Reading mutations in a minibinder against a bacterial phosphatase

The target is a protein-tyrosine-phosphatase from Bacteroidota.

Target sequence: MKTVLMVCLGNICRSPLAEAILRSKIGDRDIKVDSAGTGDFHIGERPDTRAKSIAQKHNVSTEGIFCRQFQESDFDNFDEIYAMDTDNYNKLMDLARNNKDQYKIELILNLIEPGANKSVPDPYYGTQEDFELVFELLDKATDVIIEKYDQEHK

Starting binder sequence: QLEEIEALIETLFKQYKSYRKKNRRNKKYKKGHKGKHKKRKNKRKEQQILQQMQQLKQEKRRLERERLQQ

Co-folded model of the target and the binder:
Amino acid sequence: MKTVLMVCLGNICRSPLAEAILRSKIGDRDIKVDSAGTGDFHIGERPDTRAKSIAQKHNVSTEGIFCRQFQESDFDNFDEIYAMDTDNYNKLMDLARNNKDQYKIELILNLIEPGANKSVPDPYYGTQEDFELVFELLDKATDVIIEKYDQEHK
Amino acid sequence: QLEEIEALIETLFKQYKSYRKKNRRNKKYKKGHKGKHKKRKNKRKEQQILQQMQQLKQEKRRLERERLQQ
């Protein structure tokens, strides 16, 4: 079982989309995916309706996703932890207890462009076009997660 | 070598945690010019360390892929 955690600030826009998109691609693979936020503003909420709308446009379900806060135990329960932006990355690195924890943390867009350290923009104050861009970026990044899994499990 | 890269990453992580701890103390203790100046200097250092770690992690992954393909 490979376990993947998607992390952003609020856990209502970017990380729920990343979770939903990866989940739609898993198929029969032994992968579990979840998401969490570094903040506590939206705990218990469903994904933002704009995030749900863009996912539905692409036939991706967000059913069952609820905002939760990242917990220290997530370092124990997940093999790979993907931060949406550099602020998320820095917060996770600050929370990491040891080298085992910190090796699990990566910027999700480094899957597409290694070393570039680019961030998925926060679409919260944006438009539908911002949500479409976020979807496109996360779609490409989650393809890389699947490809990496398949190479490791030939 | 992969082991040398891992040792350097782990050393940089320890340094990063030290600068994060210093930045938290400077934020909590916001009295006078010297506290603010020290906070900015430590923040630049922590960002530099994170960049170095990310470069080394990329190299580590490249070497691991080469080992698996051989």

All structures and binding outcomes here come from prediction, and none has been measured.

The first variant is Y16R. In the binder's first helix, Y16 packs against target M93 and hydrogen-bonds to the backbone of target N90. The mutation is predicted to destabilize the complex severely. No reliable pose emerges, so losing the ring's support of M93 is only a tentative explanation.

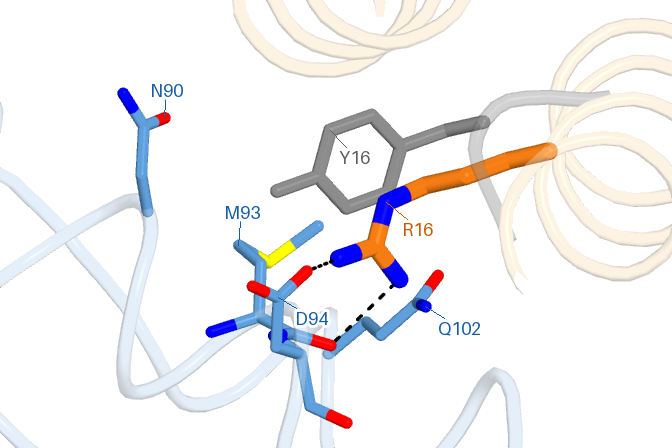
Y16R near target N90, M93, D94 and Q102, with the old side chain gray, the new one orange and the target blue. Dashes in these pictures mark polar contacts in a single prediction; only those that persist from model to model count as bonds in the text.

R44K changes a second-helix residue with no lasting target contact. Predicted affinity is essentially unchanged. Lysine keeps the charge and also stays clear of the target, and the starting design remains the reference.

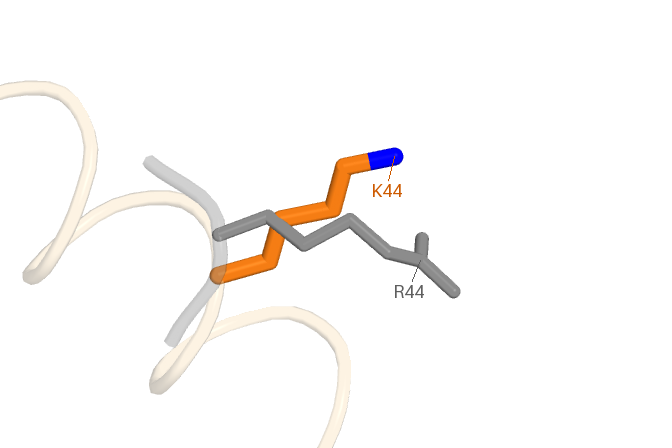
R44K, with no target residue close enough to draw.

Q54L alters a second-helix glutamine that lies against target Y89 and N117 and hydrogen-bonds to the latter. This variant is expected to be a much stronger binder and becomes the best design so far. Leucine gives up the hydrogen bond but keeps both packing partners, while binder Y16 gains contact with target D94. A nonpolar side chain probably suits the Y89 ring better than an amide, which is costly to strip of water.

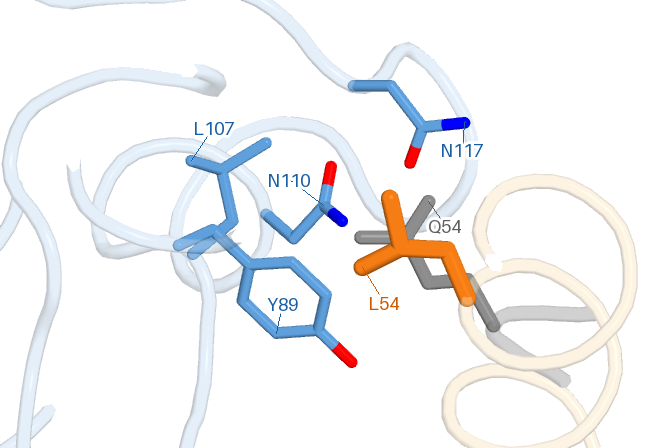
Q54L with target Y89, L107, N110 and N117.

Next come F13L, Y16E, M53E and L54F together. Binder F13 rests on target M93, A96, N98 and Q102; Y16 and M53 also touch M93, and L54 meets Y89 and N117. Predicted affinity decreases sharply, and the binder finds no dependable placement. Two carboxylates beside nonpolar M93 and close to acidic D94 could be responsible, but the four mutations cannot be separated.

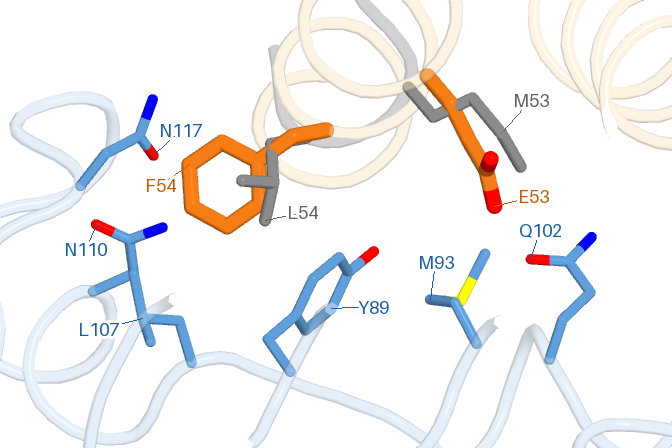
L54F and M53E laid onto the earlier pose, with target Y89, M93, Q102, L107, N110 and N117.

Another variant combines K17M, K57G, Q58E and R61A. Binder K17 hydrogen-bonds to the target backbone at D94 and A96, and K57 to target Y89, Q102 and I105. Q58 touches target N110, and R61 sits near the like-charged target K148. The set is predicted to destabilize the complex greatly, leaving the pose uncertain. Both lysines' hydrogen bonds become impossible, and glycine may also loosen the helix.

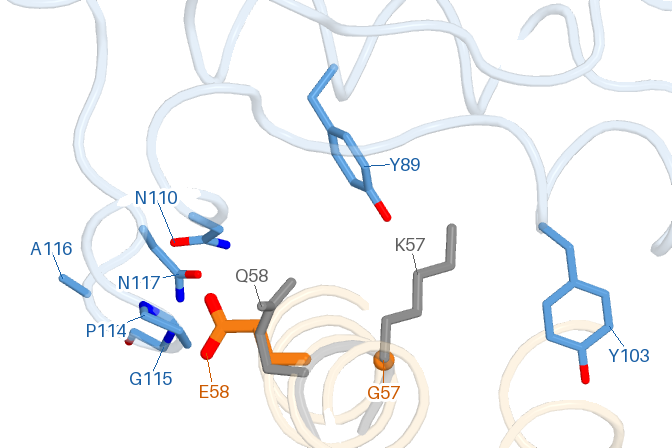
K57G and Q58E laid onto the earlier pose, with target Y89, Y103, N110 and P114 through N117.

R20V, L50K, L54M and Q55A follow. Binder R20 forms a salt bridge with target D94, L50 packs on target N90 and M93, L54 lies against Y89 and N117, and Q55 grazes G115 and N117. The result is expected to be a far weaker binder. V20 hardly reaches D94, K50 bonds to N90 but leaves M93, M54 adds target L107, and A55 loses touch. Reduced coverage of M93 and the lost salt bridge may both contribute.

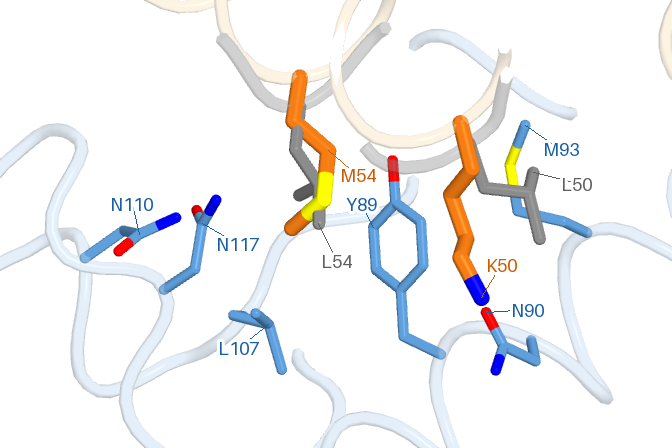
L54M and L50K with target Y89, N90, M93, L107, N110 and N117.

Y16R is now tested alongside L54, where the tyrosine packs on target M93 and D94 and bonds to the D94 backbone. Predicted affinity decreases steeply. Arginine forms a salt bridge with D94 but no longer covers M93, and binder K17 loses its bond to the D94 backbone. Here the charge pair apparently cannot repay the lost packing.

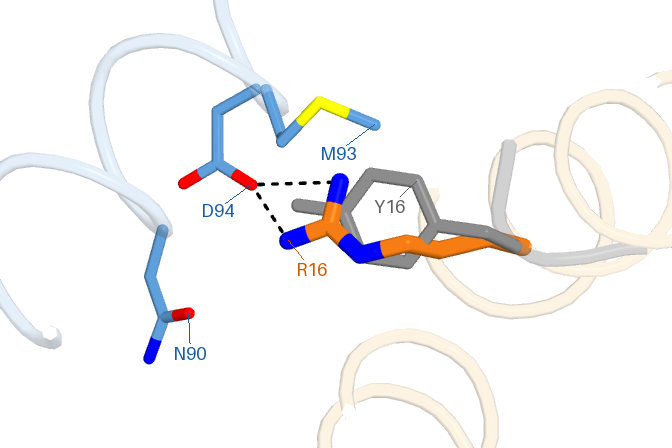
Y16R with target N90, M93 and D94.

The next variant carries E6I, E10S, Y16H and L50I. Binder E6 and E10 hydrogen-bond to target Y103, with E10 also touching N99, while Y16 and L50 flank target M93. These mutations are predicted to destabilize the complex strongly. I6 only brushes Y103, S10 bonds to N99 instead, H16 keeps M93 but loses D94, and I50 trades N90 for Y89. Several modest losses may be adding up.

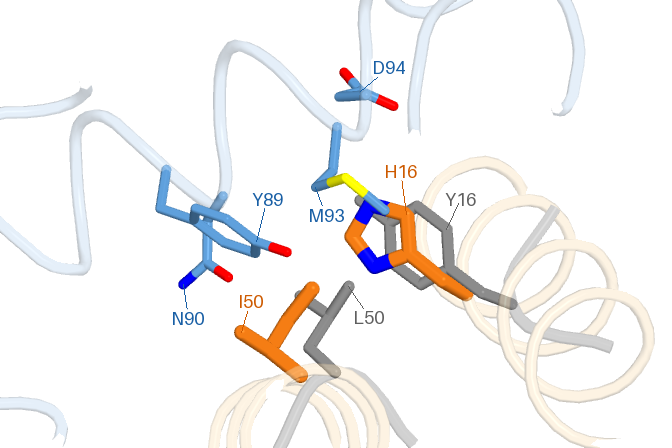
Y16H and L50I with target Y89, N90, M93 and D94.

K43R, E46M, I49L and Q58H all fall in the second helix, and of the old residues only Q58 touches the target, at N110. Predicted affinity increases, making this the best design so far. H58 packs against the target loop at P114 and G115 and hydrogen-bonds to the G115 backbone, while the other three make no lasting contact. A polar ring plausibly suits this loop, though binder R20 also gains backbone bonds and no variant isolates the histidine.

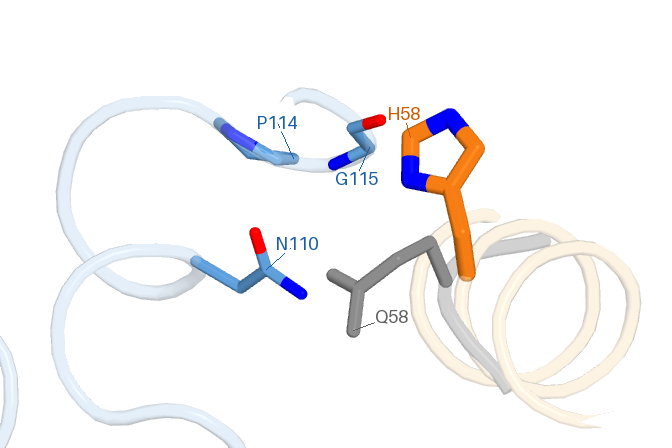
Q58H with target N110, P114 and G115.

E10N, K57V, H58N and R61Q come next. Binder E10 contacts target N99 and Y103, K57 bonds to Y89 and Q102, H58 holds the P114 loop, and R61 meets N110 and L111. This is expected to be a much weaker binder. It adopts a different pose, with V57 on target P121 and L133 and Q61 bonded to the D122 backbone. Removing several polar anchors at once probably frees it from the original site.

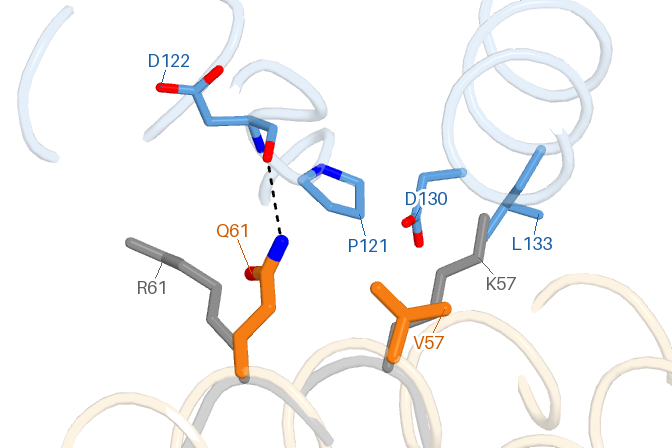
K57V and R61Q with target P121, D122, D130 and L133, the old binder laid onto the new pose.

K60M replaces a lysine that leans on target Y103. Predicted affinity holds steady, and the mutation is not kept. Methionine touches the same ring, suggesting that the contact needs no charge.

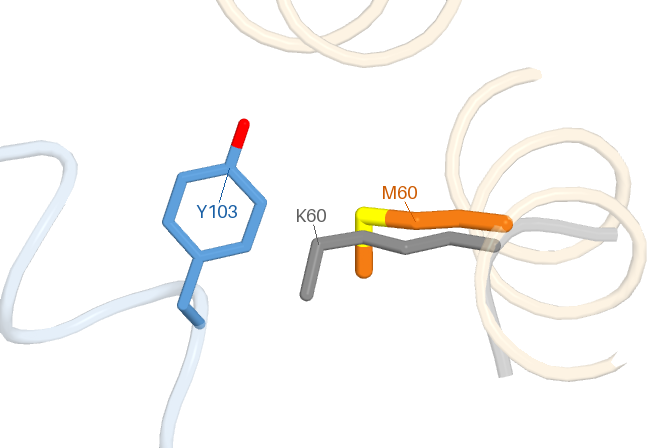
K60M with target Y103.

In the variant with E10D, R20V, R24K and R61K, the old E10 contacts target N99 and Y103, R20 and R24 engage target D94, and R61 meets N110 and L111. The complex is predicted to be about as stable as before, and the set is not adopted. D10 bonds to both partners, V20 still touches D94, K24 loses contact, and K61 skims target E106. New bonds to D94 from binder Y16 and K17 may compensate. This also makes R20V less likely to explain the earlier decline by itself.

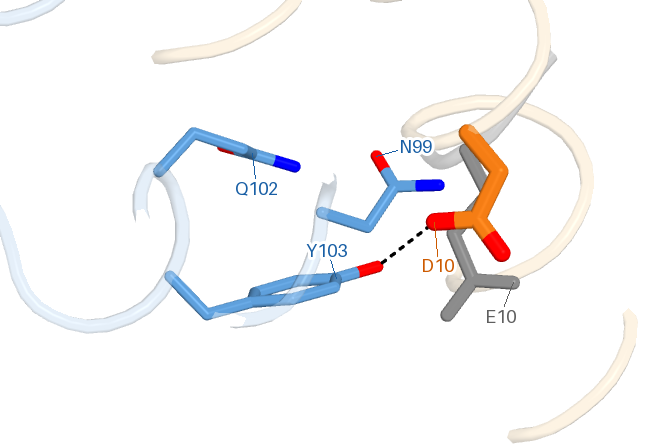
E10D with target N99, Q102 and Y103.

R61A alone removes the side chain that packs on target L111 and bonds to the N110 backbone. Predicted affinity barely moves, so arginine stays. Alanine makes no lasting contact, implying that these interactions contribute little.

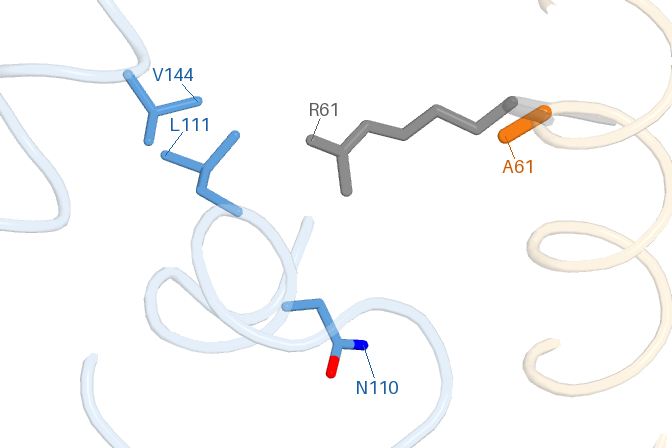
R61A with target N110, L111 and V144.

Y16W enlarges the ring that covers target M93 and bonds to the D94 backbone. It is predicted to destabilize the complex considerably. Tryptophan keeps M93 but lacks that hydrogen bond, and the bonds from binder K17, R20 and R24 are reshuffled. Its bulk may disturb the fit around D94.

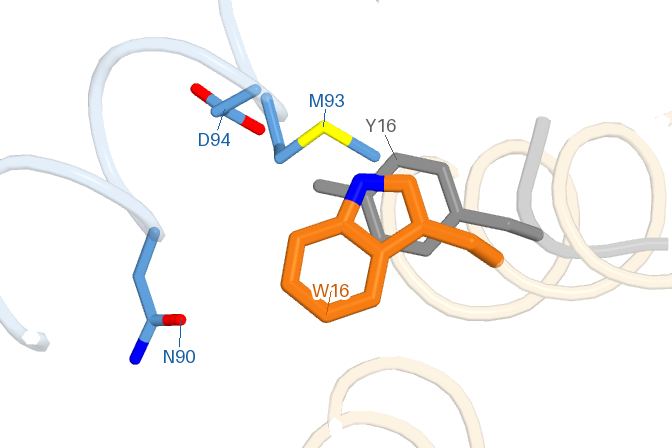
Y16W with target N90, M93 and D94.

Y16R, Q47N, L50T and R61K are then combined. Binder Y16 contacts target M93 and D94, Q47 bonds to N90, L50 packs on N90 and M93, and R61 meets N110 and L111. The variant is expected to be a stronger binder and becomes the best design so far. R16 now packs on M93, bonds to the side chain and backbone of N90, and forms a salt bridge with D94. T50 bonds to N90 and touches Y89, while N47 barely reaches N90. Binder K61 pairs with target E106, and binder R43 with D94.

Y16R by itself sharply lowered predicted affinity in two earlier designs, so its surroundings seem to matter. The smaller T50 may leave arginine room to lie along M93, but the other mutations, including those inherited since, could also be responsible.

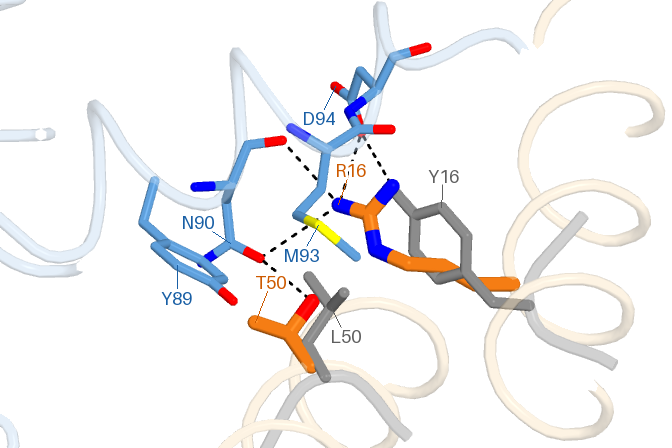
Y16R and L50T with target Y89, N90, M93 and D94.

Q15E adds a charge at a first-helix position with no lasting target contact. Predicted affinity stays about level, and the mutation is set aside. The glutamate likewise finds no partner.

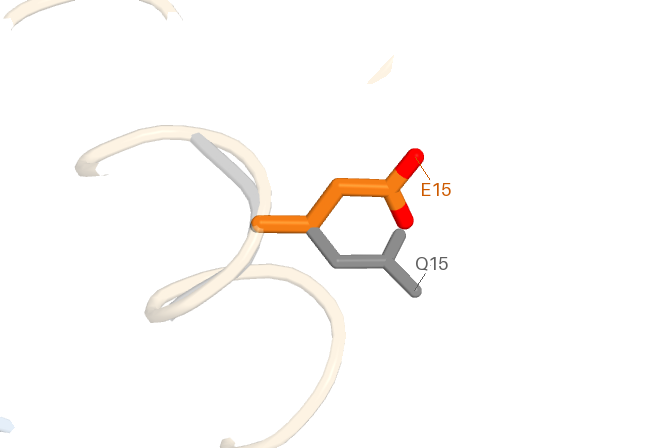
Q15E, with no target residue close enough to draw.

K61N replaces the lysine paired with target E106. The variant is expected to bind about equally well and is not kept. Asparagine loses the contact, so this salt bridge is probably dispensable, in line with the earlier tolerance of alanine.

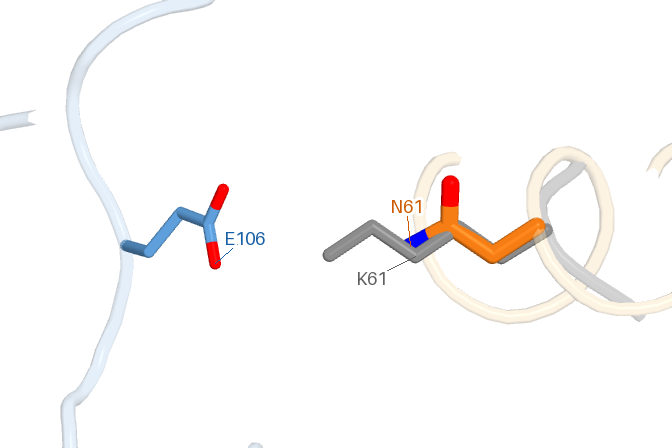
K61N with target E106.

F13H changes the ring nestled among target M93, A96, R97, N98, N99 and Q102. Predicted affinity decreases, and phenylalanine stays. Histidine retains only N98 and Q102, probably because a smaller, more polar ring fills this site poorly.

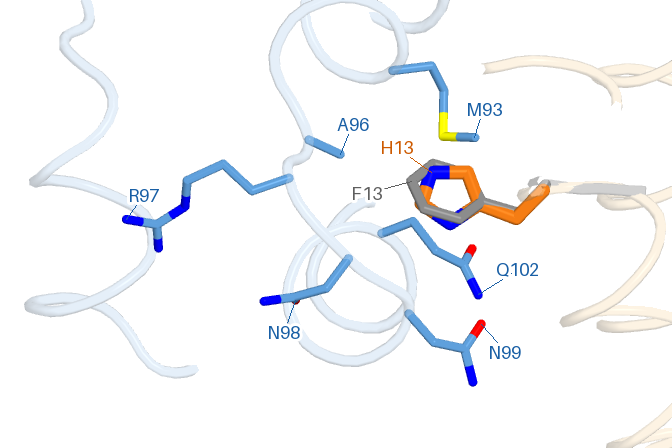
F13H with target M93, A96 through N99, and Q102.

H37R alters a second-helix residue that makes no lasting target contact. It is predicted to leave the complex about as stable, and is not carried forward. Arginine does not engage the target either.

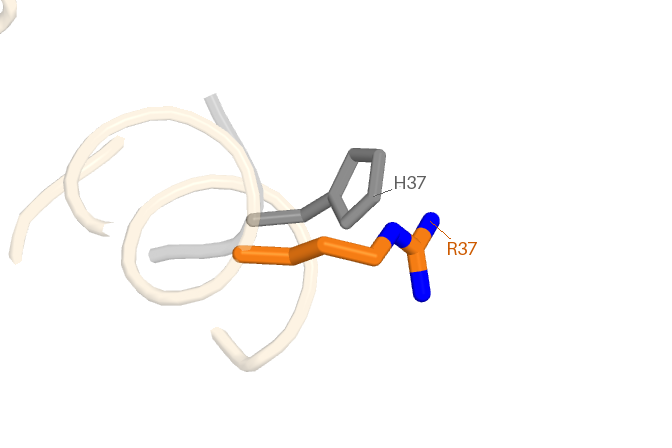
H37R, with no target residue close enough to draw.

The best design overall carries Y16R, K43R, E46M, Q47N, I49L, L50T, Q54L, Q58H and R61K. Its interface is modelled with confidence, and it is expected to be a far stronger binder than the starting design.

Final binder sequence: QLEEIEALIETLFKQRKSYRKKNRRNKKYKKGHKGKHKKRKNRRKMNQLTQQMLQLKHEKKRLERERLQQ

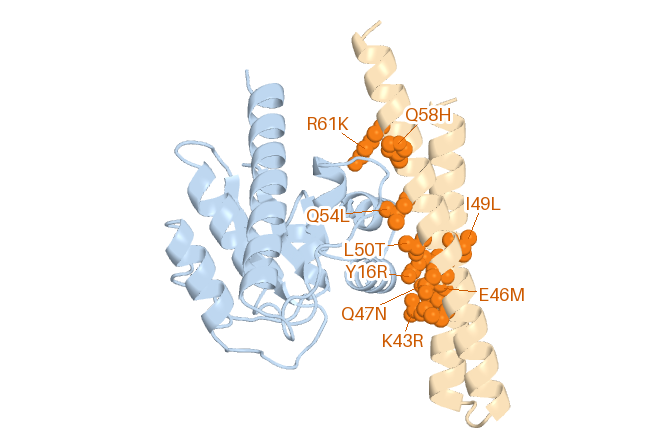
The final complex, with the target pale blue, the binder pale orange and the side chains that differ from the start as orange spheres.

Against this target, the predictions favor nonpolar packing with polar contacts around it. The clearest preferences, each tested by a single mutation, are binder L54 against target Y89 and binder F13 beside target M93 and the following loop. Binder M53 adds cover over M93. Position 16 appears to need both packing on M93 and a polar link to N90 or D94, supplied by tyrosine or, in the right surroundings, by arginine accompanied by a small, polar T50. Binder R20 and R43 complement acidic target D94, K57 bonds to target Y89 and Q102, and H58 fits the target's P114 loop, though these were only changed in groups.

The predictions argue against tryptophan or a lone arginine substitution at 16 and histidine at 13. Less directly, they disfavor acids beside M93 and removal of K57. Binder positions 15, 37, 44, 60 and 61 tolerate the substitutions tried, so even a visible salt bridge need not add predicted affinity.